# Fitting a helical minibinder to a polar site on a Spirosoma protein

How does a small protein grip a surface made largely of serines, threonines and exposed backbone? Water already serves such groups well, so a binder must replace the hydrogen bonds it displaces and find nonpolar contact where it can. That was the problem posed by a patch of loops and strands on our target, a secretion system C-terminal sorting domain-containing protein from Spirosoma.

The target sequence: MFLVGPVKSFGQVIYSNTFTGASACPTQGNTPVVSANATGTPFTRSTVTCTAFTGVFNSATLNNTASINNSSYIEFSVTANANAKLNVTSLSFVRDASNSAPNQLEVRYSTDGFATSTSWGAAPITPTTGASTIWDFADFSVPGGTTLTFRFYPYGTQRADLGAGTASGTTGTFSVDNVTLNGTSPLPVNLVSFVGKASKNGVVLTWVTAWEEENQGFEVQKSMDAKSFEGAGFVDGKNSSKTQSVYEFTDQNVLPGLTYYYRLKQKDLNGETSTSKLVGVRAWADEQEAGIVIYPNPSQGMFTVSGNDLDKAGIHLYAPSGAEIPIQIAETENRQKLDIQVKTFLPPGIYFLTNNAPDGMGIKRLKVLFSK

The starting minibinder, 63 residues long: MKKFTKEELEKLLEEFLKDLKEKVDEVYEAFKDDPEKIKERFDDFFGRMRRKIKRKIKEKEEE

The two are predicted to dock like this:
């Protein structure tokens, strides 16, 4: 039988307390292991008292009435760092009750110090051989800097062993062990740098992250007008990294001398995205090898064509439809430069300048972006 | 069935004796004048200890 649904990833634990220690009332053995992007508290008691039983968080003086007592509980808390958050999926724990203990348990949580609270779940407790309880609920998120507190409320008039008589608040005991809060405490990707450099093989983008959490990766987006972006590729992230990571992407689909704008769209494993600042890069143009450069690009209808092998008769401008755009070409004092004036109003957009190579190598096309 | 080592059994016994001593002290201080509460508290404690031993056996089966 194969598991078909989503599988929790190993290491997706926010808080763990195993109570490995000397006694049920420990100043030791009540230290949680907490996700690096969060802090957590040891378990504490209100109204219930500690009682001996090694290796668990064991309590007596239990509420043996028919409803929860808001003052009678055990609790723990988790706070994500200010620049992180908590994504909570489930709570698991081993629980046990002595024979005479009250047989009901309700768990509630709060993000406002229990000025208000939400029921997490409720279930009867019976004496067990230590089977784990997993309360899997609708996932929720808590902002960074906010403290999430869980309270466990043992209560009830019925005995845990279902025996005759009323549950005992004085002799009955309730314990938890191996308490695990499942979920993640993601950070935004902390982008240290994002730079671009022209190369003969295209535009090389390099970026560095200081750390990554829940990071699926980066969509590299490119634009010629810094307004409309298209995907240029995707680079897988590290999912989780506590150290710097260096990334590189080469955009080979560029024309020499044209300016392209890039940004990263970072994508989390849960589908959330964020975008980086823009980086503008002028694609490589080697005057001895690349042929033709156009500037300014973007243009408002006037631009200069610079190149080693310019042929005035071979220069034409086309719309995306293939229609030829009338231009006026003026020679300059520099034989490697021609001044181009578009003779009609052109809507903003991408147009194509052609230049016939003198050596008969066919038609070379350059993208020309016109702006307002 | 997986085997316990002697050392593992000695550790369980030491934990049991420590918990039992503490339980005697608790029962004396809290319930010395109430035989039925004394009985109930020890019944609860020994029930919990039997369950702890069963859990340790199950854990060995899963190694």
């Amino acid at each position: 039988m194969f598991l078909v649904g989503p599988v929790k990833s190993f290491g997706q634990v926010i808080y763990s307390n195993t109570f490995t220690g000397a006694s049920a009332c420990p100043t030791q053995g009540n230290t949680p292991v907490v996700s690096a992007n969060a802090t957590g508290t040891p378990f504490t008691r209100s109204t219930v008292t500690c009682t001996a039983f090694t290796g668990v968080f064991n309590s007596a003086t239990l509420n043996n009435t028919a409803s929860i007592n808001n003052s009678s509980y055990i609790e723990f808390s988790v706070t994500a760092n200010a620049n992180a958050k908590l994504n909570v999926t489930s709570l698991s724990f081993v629980r046990d009750a002595s024979n005479s203990a009250p047989n009901q348990l309700e768990v509630r949580y709060s993000t406002d110090g229990f000025a208000t609270s939400t029921s997490w779940g409720a279930a009867p407790i019976t004496p067990t051989t230590g089977a784990s309880t997993i309360w899997d609920f609708a996932d929720f998120s808590v902002p960074g800097g906010t403290t999430l507190t869980f309270r466990f409320y043992p209560y009830g008039t019925q005995r845990a062993d279902l025996g005759a008589g009323t549950a005992s608040g004085t002799t009955g005991t309730f314990s938890v062990d191996n308490v695990t809060l499942n979920g993640t405490s993601p950070l935004p990707v902390n982008l240290v740098s994002f730079v671009g450099k022209a190369s003969k093989n295209g535009v090389v983008l390099t970026w560095v992250t200081a750390w990554e959490e829940e990071n699926q990766g980066f969509e590299v987006q490119k634009s010629m007008d810094a307004k409309s972006f298209e995907g240029a590729g995707f680079v897988d992230g590290k999912n989780s990294s506590k150290t710097q990571s260096v990334y590189e992407f080469t955009d080979q689909n560029v024309l020499p001398g044209l300016t392209y704008y890039y940004r990263l769209k970072q994508k989390d494993l849960n589908g959330e995205t964020s975008t980086s600042k823009l980086v503008g890069v002028r694609a490589w143009a080697d005057e001895q090898e690349a042929g033709i450069v156009i500037y300014p690009n973007p243009s408002q209808g006037m631009f200069t064509v610079s190149g080693n092998d310019l042929d005035k008769a071979g220069i034409h401008l086309y719309a995306p439809s293939g229609a030829e755009i009338p231009i006026q070409i003026a020679e300059t004092e520099n034989r490697q430069k021609l001044d181009i004036q578009v003779k009609t109003f052109l809507p903003p957009g991408i147009y194509f300048l052609t230049n016939n190579a003198p050596d008969g190598m066919g038609i070379k096309r350059l993208k020309v972006l016109f702006s307002k | 069935m997986k085997k316990f080592t002697k050392e593992e059994l000695e550790k369980l016994l030491e934990e049991f004796l420590k918990d039992l001593k503490e339980k005697v002290d608790e029962v004396y201080e809290a319930f010395k004048d109430d035989p039925e509460k004394i009985k109930e508290r020890f019944d609860d404690f020994f029930g919990r200890m039997r369950r702890k031993i069963k859990r340790k056996i199950k854990e060995k089966e899963e190694e």

Every structure here was computed, and every gain, loss or tie was likewise an estimate rather than a measurement. Each design was compared with the baseline, meaning the best design up to that point.

## E26Q

We begin on the binder's first helix, where Glu26 became glutamine. The glutamate had rested against target Thr51, hydrogen bonding to it and to the backbone of target Ala52.

The substitution was predicted to diminish binding. No reliable pose emerged, so the new contacts were unknown. Glutamine keeps the length but loses the charge and trades an acceptor oxygen for a donor group, which may have suited those partners less.

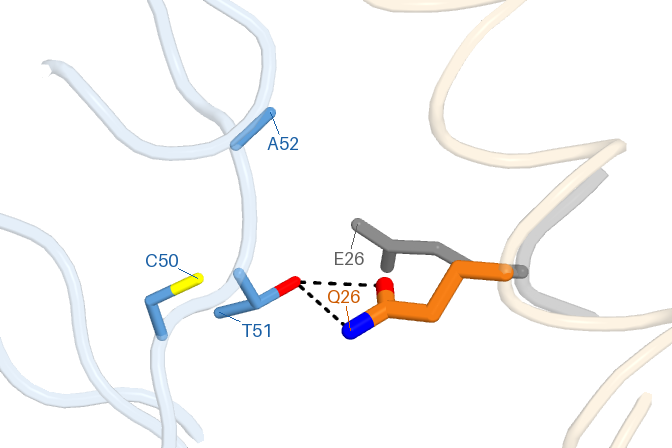
E26Q is shown with the old side chain in gray, the new one in orange, and target Cys50, Thr51 and Ala52 in blue. The close-ups each come from a single predicted structure, whose polar contacts are dashed; a bond that most other predictions lack is treated as absent in the text.

## E26N

The same glutamate, the partner of target Thr51 and Ala52, was next replaced by asparagine.

The modelled interaction got much weaker, again without a trustworthy pose. Asparagine gives up reach as well as charge, so the two amides together suggested that both properties mattered. Glu26 stayed.

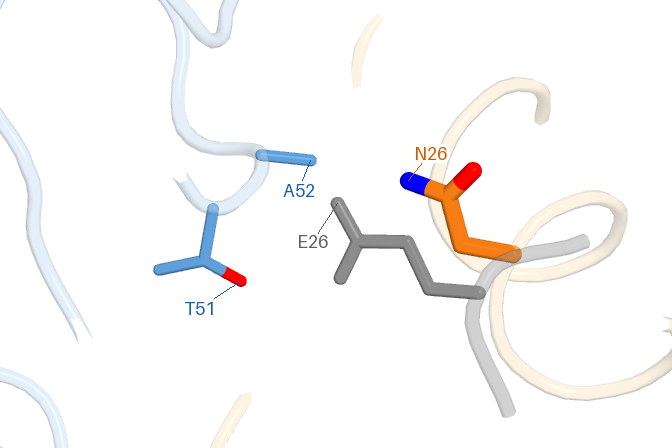
E26N is shown beside target Thr51 and Ala52.

## D44R

On the second helix, binder Asp44 became arginine. The aspartate had sat against a target loop, hydrogen bonding to Ser98 and Ser100 and to the backbone of Asn99 and Ser100.

This was predicted to be severely damaging, and the binder could not be placed with confidence. A loop offering hydroxyls and backbone NH groups makes a natural cradle for a carboxylate, and a long, positive donor was probably a poor match.

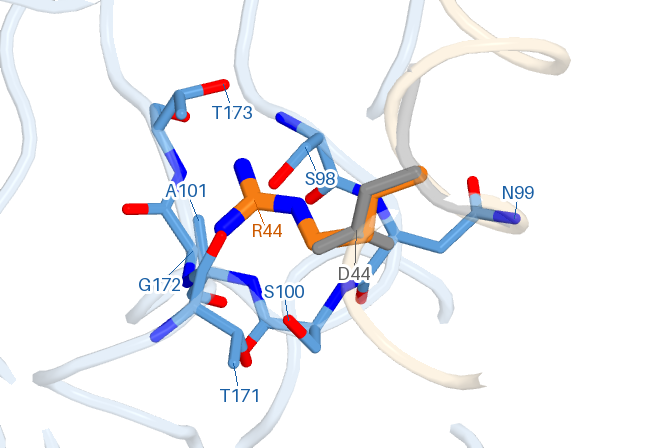
D44R is overlaid on the baseline pose near target Ser98, Asn99, Ser100 and Thr171.

## D44S

Another design put serine at binder position 44, offering a small hydroxyl where aspartate had bonded to the target's Ser98 to Ser100 loop.

Predicted binding fell sharply, leaving no dependable structure. Excess bulk therefore could not be the whole story at this position. Serine probably lacked the reach and charge to hold several loop groups at once.

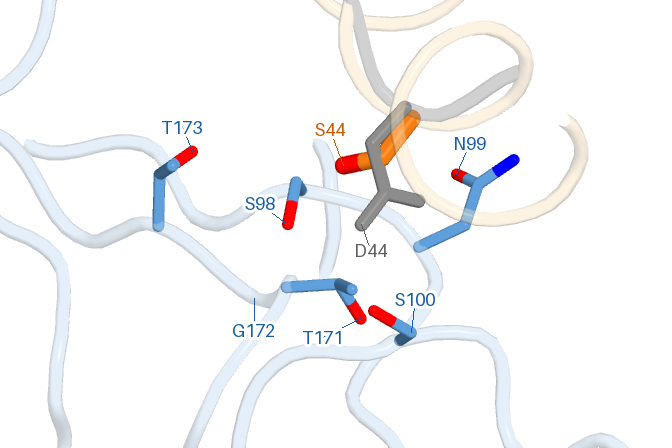
D44S is laid onto the baseline pose beside target Ser98, Asn99 and Ser100.

## D44H

Histidine then took the place of binder Asp44, presenting the same target loop with a ring that can donate and accept hydrogen bonds.

It was predicted to diminish binding greatly, and the pose was uncertain. A larger, mostly neutral ring presumably could not imitate two closely spaced, charged oxygens.

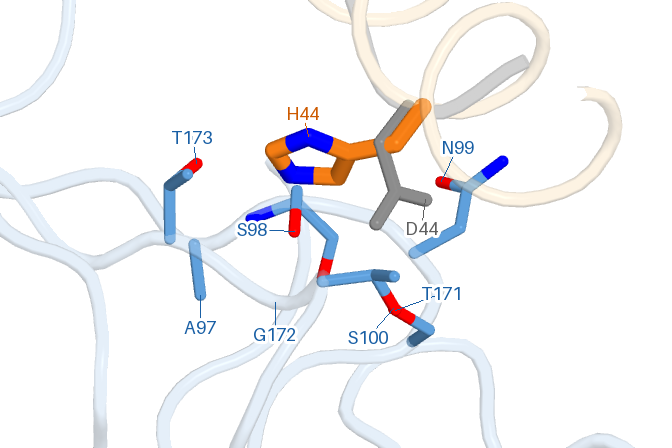
D44H is superimposed on the baseline pose, with target Ala97 to Ser100 and Thr171 to Thr173.

## D44N

What about asparagine? It has nearly the shape of binder Asp44, with an amide replacing the carboxylate that met target Ser98, Asn99 and Ser100.

The modelled interaction again became far weaker, with no convincing pose. This was the most informative comparison, since matching the size was insufficient. The loop appeared to need the negative charge, the paired acceptors, or both. The starting design remained the baseline.

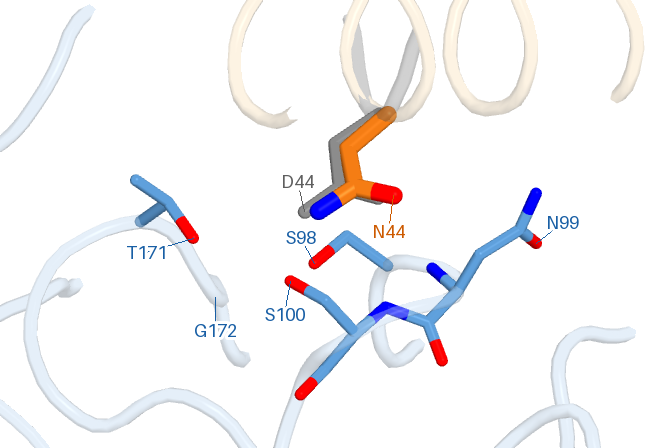
D44N is placed on the baseline pose near target Ser98, Asn99, Ser100 and Thr171.

## K52Y

Farther along the second helix, binder Lys52 became tyrosine. The lysine had lain against target Phe53 and hydrogen bonded to the backbone of target Thr54.

The substitution was predicted to boost binding and was carried forward. Tyr52 gave up that hydrogen bond but contacted target Phe53, Gly55 and Val56. A broad ring probably covered this nonpolar patch better than a flexible, charged chain.

The effects spread. Binder Phe16 now met target Phe53 and Thr54, and binder Arg55 reached target Val94, while some contacts with target Thr51, Thr128 and Thr171 were lost.

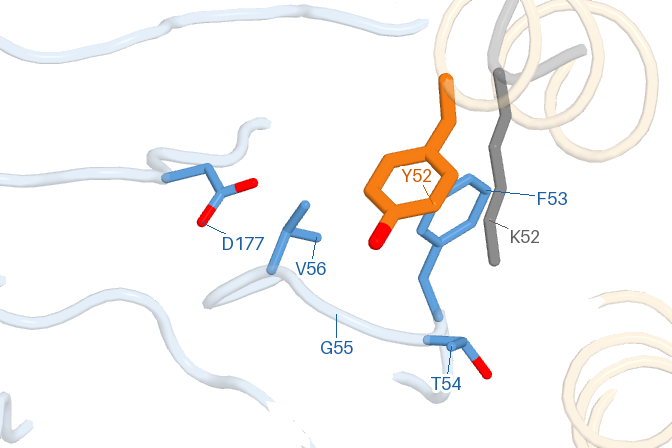
K52Y is shown with target Phe53, Thr54, Gly55, Val56 and Asp177.

## R41S

With Tyr52 in place, binder Arg41 on the second helix became serine. The arginine had hydrogen bonded to the backbone of target Thr170 and leaned on target Thr171.

The modelled interaction got much stronger, making this the new baseline. Ser41 itself only grazed Thr171. Elsewhere, binder Phe31 and Lys37 gained contacts with target Thr170, and binder Glu26 settled back against target Thr51, although binder Phe16 lost target Thr54 and binder Arg51 lost target Pro127.

Removing a bulky side chain may have let its neighbours fit the loop better. A residue can make respectable contacts and still be a net cost.

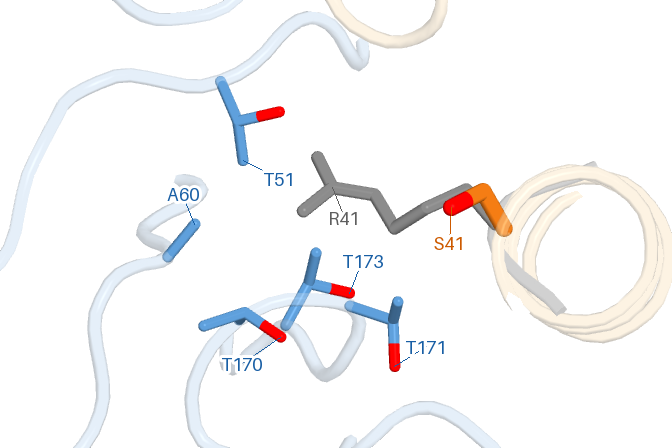
R41S is shown among target Thr51, Ala60, Thr170, Thr171 and Thr173.

## D44L

On this baseline, binder Asp44 became leucine. The aspartate still lay along target Ser98, Asn99 and Ser100, hydrogen bonding to both serines.

The change was predicted to be highly damaging and gave no credible pose. Leucine branches like aspartate, but its side chain cannot form hydrogen bonds, so it probably left the loop's polar groups unsatisfied. Asp44 was retained.

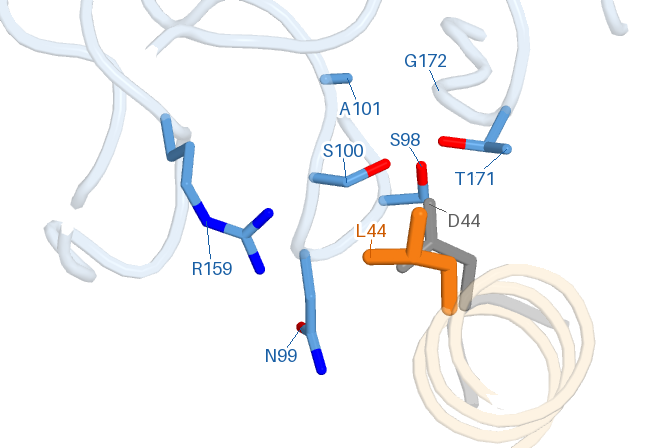
D44L is overlaid on the baseline pose near target Ser98, Asn99, Ser100 and Arg159.

## R48Q

Binder Arg48, in the middle of the second helix, became glutamine. On the target, the arginine had formed a salt bridge with Asp96, touched Phe53 and Ser98, and hydrogen bonded to Asn58, Thr173 and Ser175.

This was predicted to be advantageous, and Gln48 joined Tyr52 and Ser41 in the baseline. It kept the contacts with Phe53, Asn58 and Thr173 and lost the rest, while binder Asp44 regained a hydrogen bond to the backbone of target Asn99.

The contacts alone did not explain the gain. Perhaps a smaller, neutral residue was easier to bury here than arginine, whose charge is costly to take out of water.

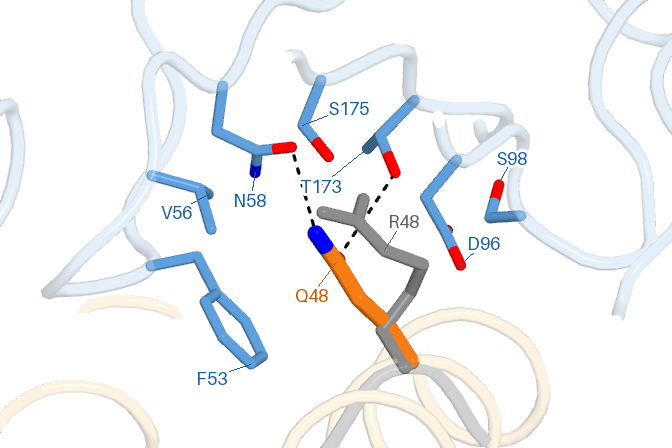
R48Q is shown with target Phe53, Asn58, Asp96, Thr173 and Ser175.

## E40I

Isoleucine next replaced binder Glu40 on the second helix. The glutamate had paired with target Arg159, touched target Ser100 and Thr171, and hydrogen bonded to the latter.

The substitution was predicted to be tolerated, with no clear gain, so the baseline stood. Ile40 kept only the packing against Thr171. The salt bridge may have been worth little, as is common where water competes for both charges.

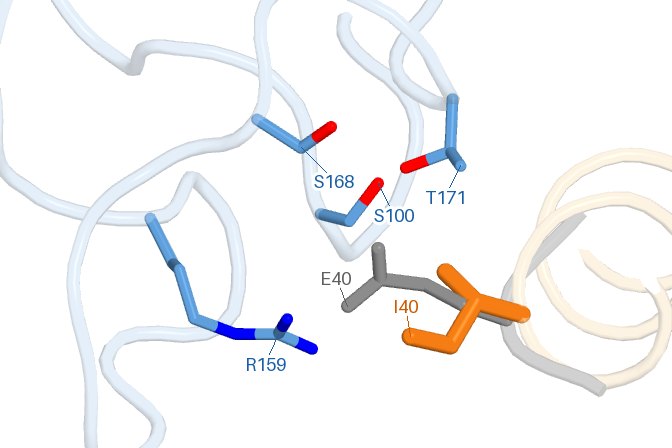
E40I is shown near target Ser100, Arg159, Ser168 and Thr171.

## E22W

Back on the first helix, binder Glu22, which only brushed target Ala24 and Ala52, became tryptophan.

Predicted binding was about the same, and Glu22 stayed. The large ring rested on target Ala24, Cys25 and Ala52, but the added contact brought no evident benefit, possibly because it was too peripheral.

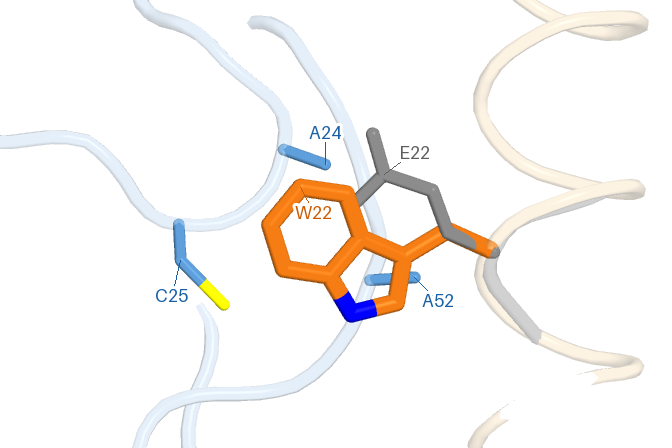
E22W is shown beside target Ala24, Cys25 and Ala52.

## Q48H

Binder Gln48, which touched target Phe53 and hydrogen bonded to target Asn58 and Thr173, was changed to histidine.

The modelled interaction held steady, and glutamine was kept. His48 preserved the Phe53 contact, touched target Asp96 and hydrogen bonded to target Ser175 instead. That fitted the idea that this position preferred a medium-sized, largely neutral polar residue, with some freedom in its partners.

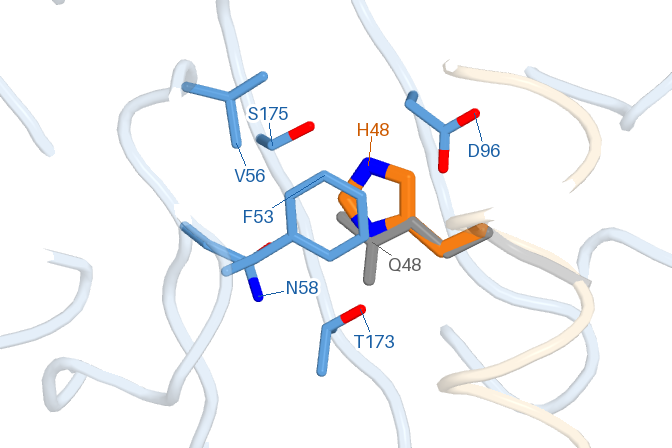
Q48H is shown among target Phe53, Asn58, Asp96, Thr173 and Ser175.

## E15N

Binder Glu15 on the first helix, whose only target contact was with Thr54, became asparagine.

This was predicted to be neutral and was not adopted. Asn15 still lay against Thr54, suggesting that the contact did not require a charge.

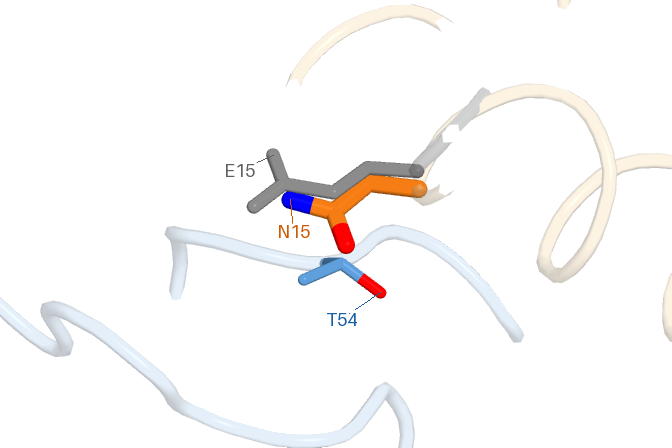
E15N is shown next to target Thr54.

## E15D

Aspartate was also tried in place of binder Glu15, shortening the side chain that touched target Thr54 while keeping its charge.

Computed binding scarcely moved, and the baseline was unchanged. The Thr54 contact persisted, so exact length seemed unimportant here too.

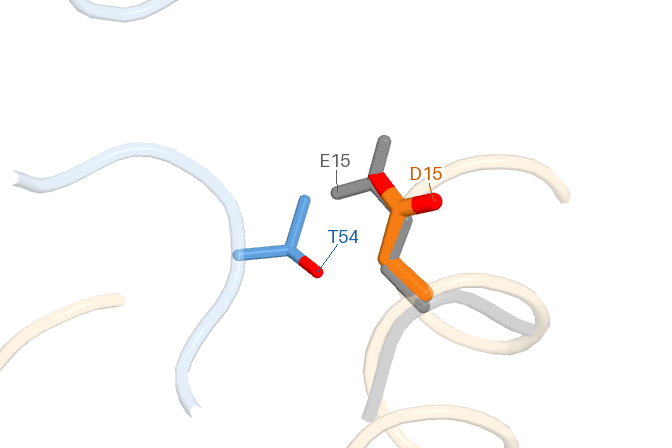
E15D is shown with target Thr54.

## F45Y

Binder Phe45 on the second helix, which sat against target Phe53, gained a hydroxyl by becoming tyrosine.

The change was predicted to be tolerated without improving on the baseline. Tyr45 made the same contact and found no hydrogen bond partner on the target, so the shared ring probably did the work.

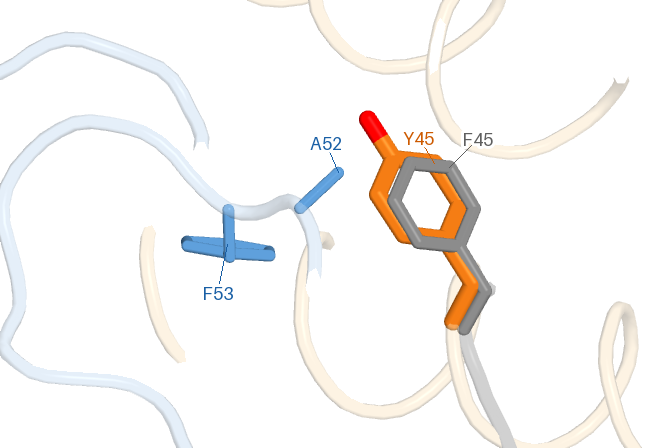
F45Y is shown beside target Ala52 and Phe53.

## K54E

Binder Lys54 on the second helix, which rested on target Thr129, became glutamate, reversing its charge.

The modelled interaction was essentially unchanged, and lysine stayed. Glu54 made no persistent target contact, which suggested that the lysine's contact had contributed little.

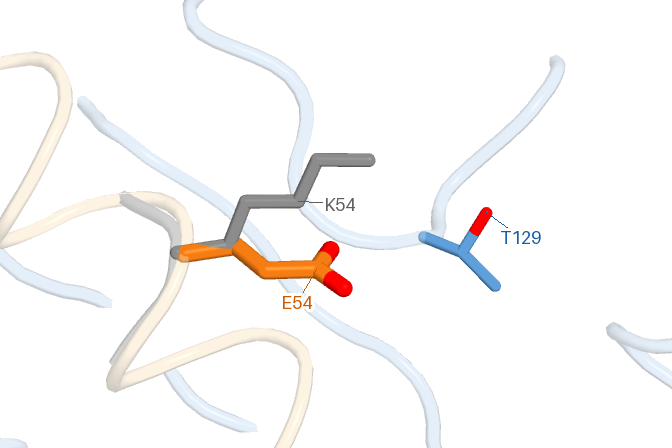
K54E is shown near target Thr129.

## The design with R41S, R48Q and K52Y

The best design overall carried these three substitutions, and its modelled interaction was far stronger than that of the start, with a confidently predicted interface.

Its sequence: MKKFTKEELEKLLEEFLKDLKEKVDEVYEAFKDDPEKIKESFDDFFGQMRRYIKRKIKEKEEE

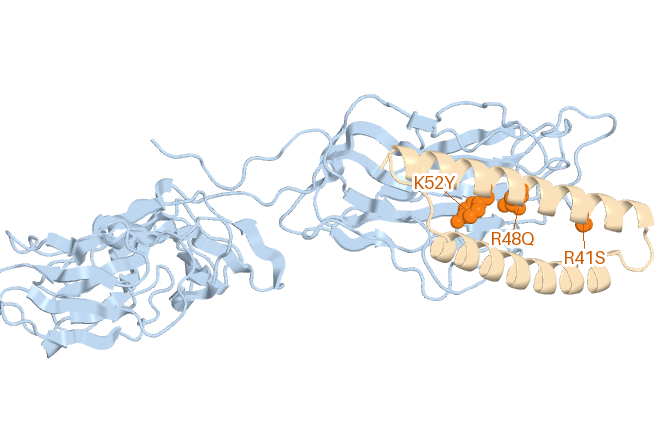
The whole complex is shown with the target in pale blue, the binder in pale orange, and the side chains from R41S, R48Q and K52Y as orange spheres.

So what did this target want? First, the predictions favored two carboxylates on the binder: Asp44 against the target's Ser98 to Ser100 loop, and Glu26 against target Thr51 and Ala52. Every replacement tried at either was predicted to be damaging, even the matching amide.

Second, they favored an aromatic ring at binder position 52, which joined Phe16, Phe45 and Met49 around target Phe53. Third, they preferred a small serine at position 41 and a medium-sized polar residue, glutamine or histidine, at 48.

Binder Asp19 also hydrogen bonded to target Thr54, binder Arg51 paired with target Asp96, and binder Arg55 and Lys56 paired with target Asp177, although none of these was tested by substitution. Binder positions 15, 22, 40, 45 and 54 accepted the changes tried.

The predictions argued against disturbing the two carboxylates and against arginine at 41 or 48, however well connected it looked.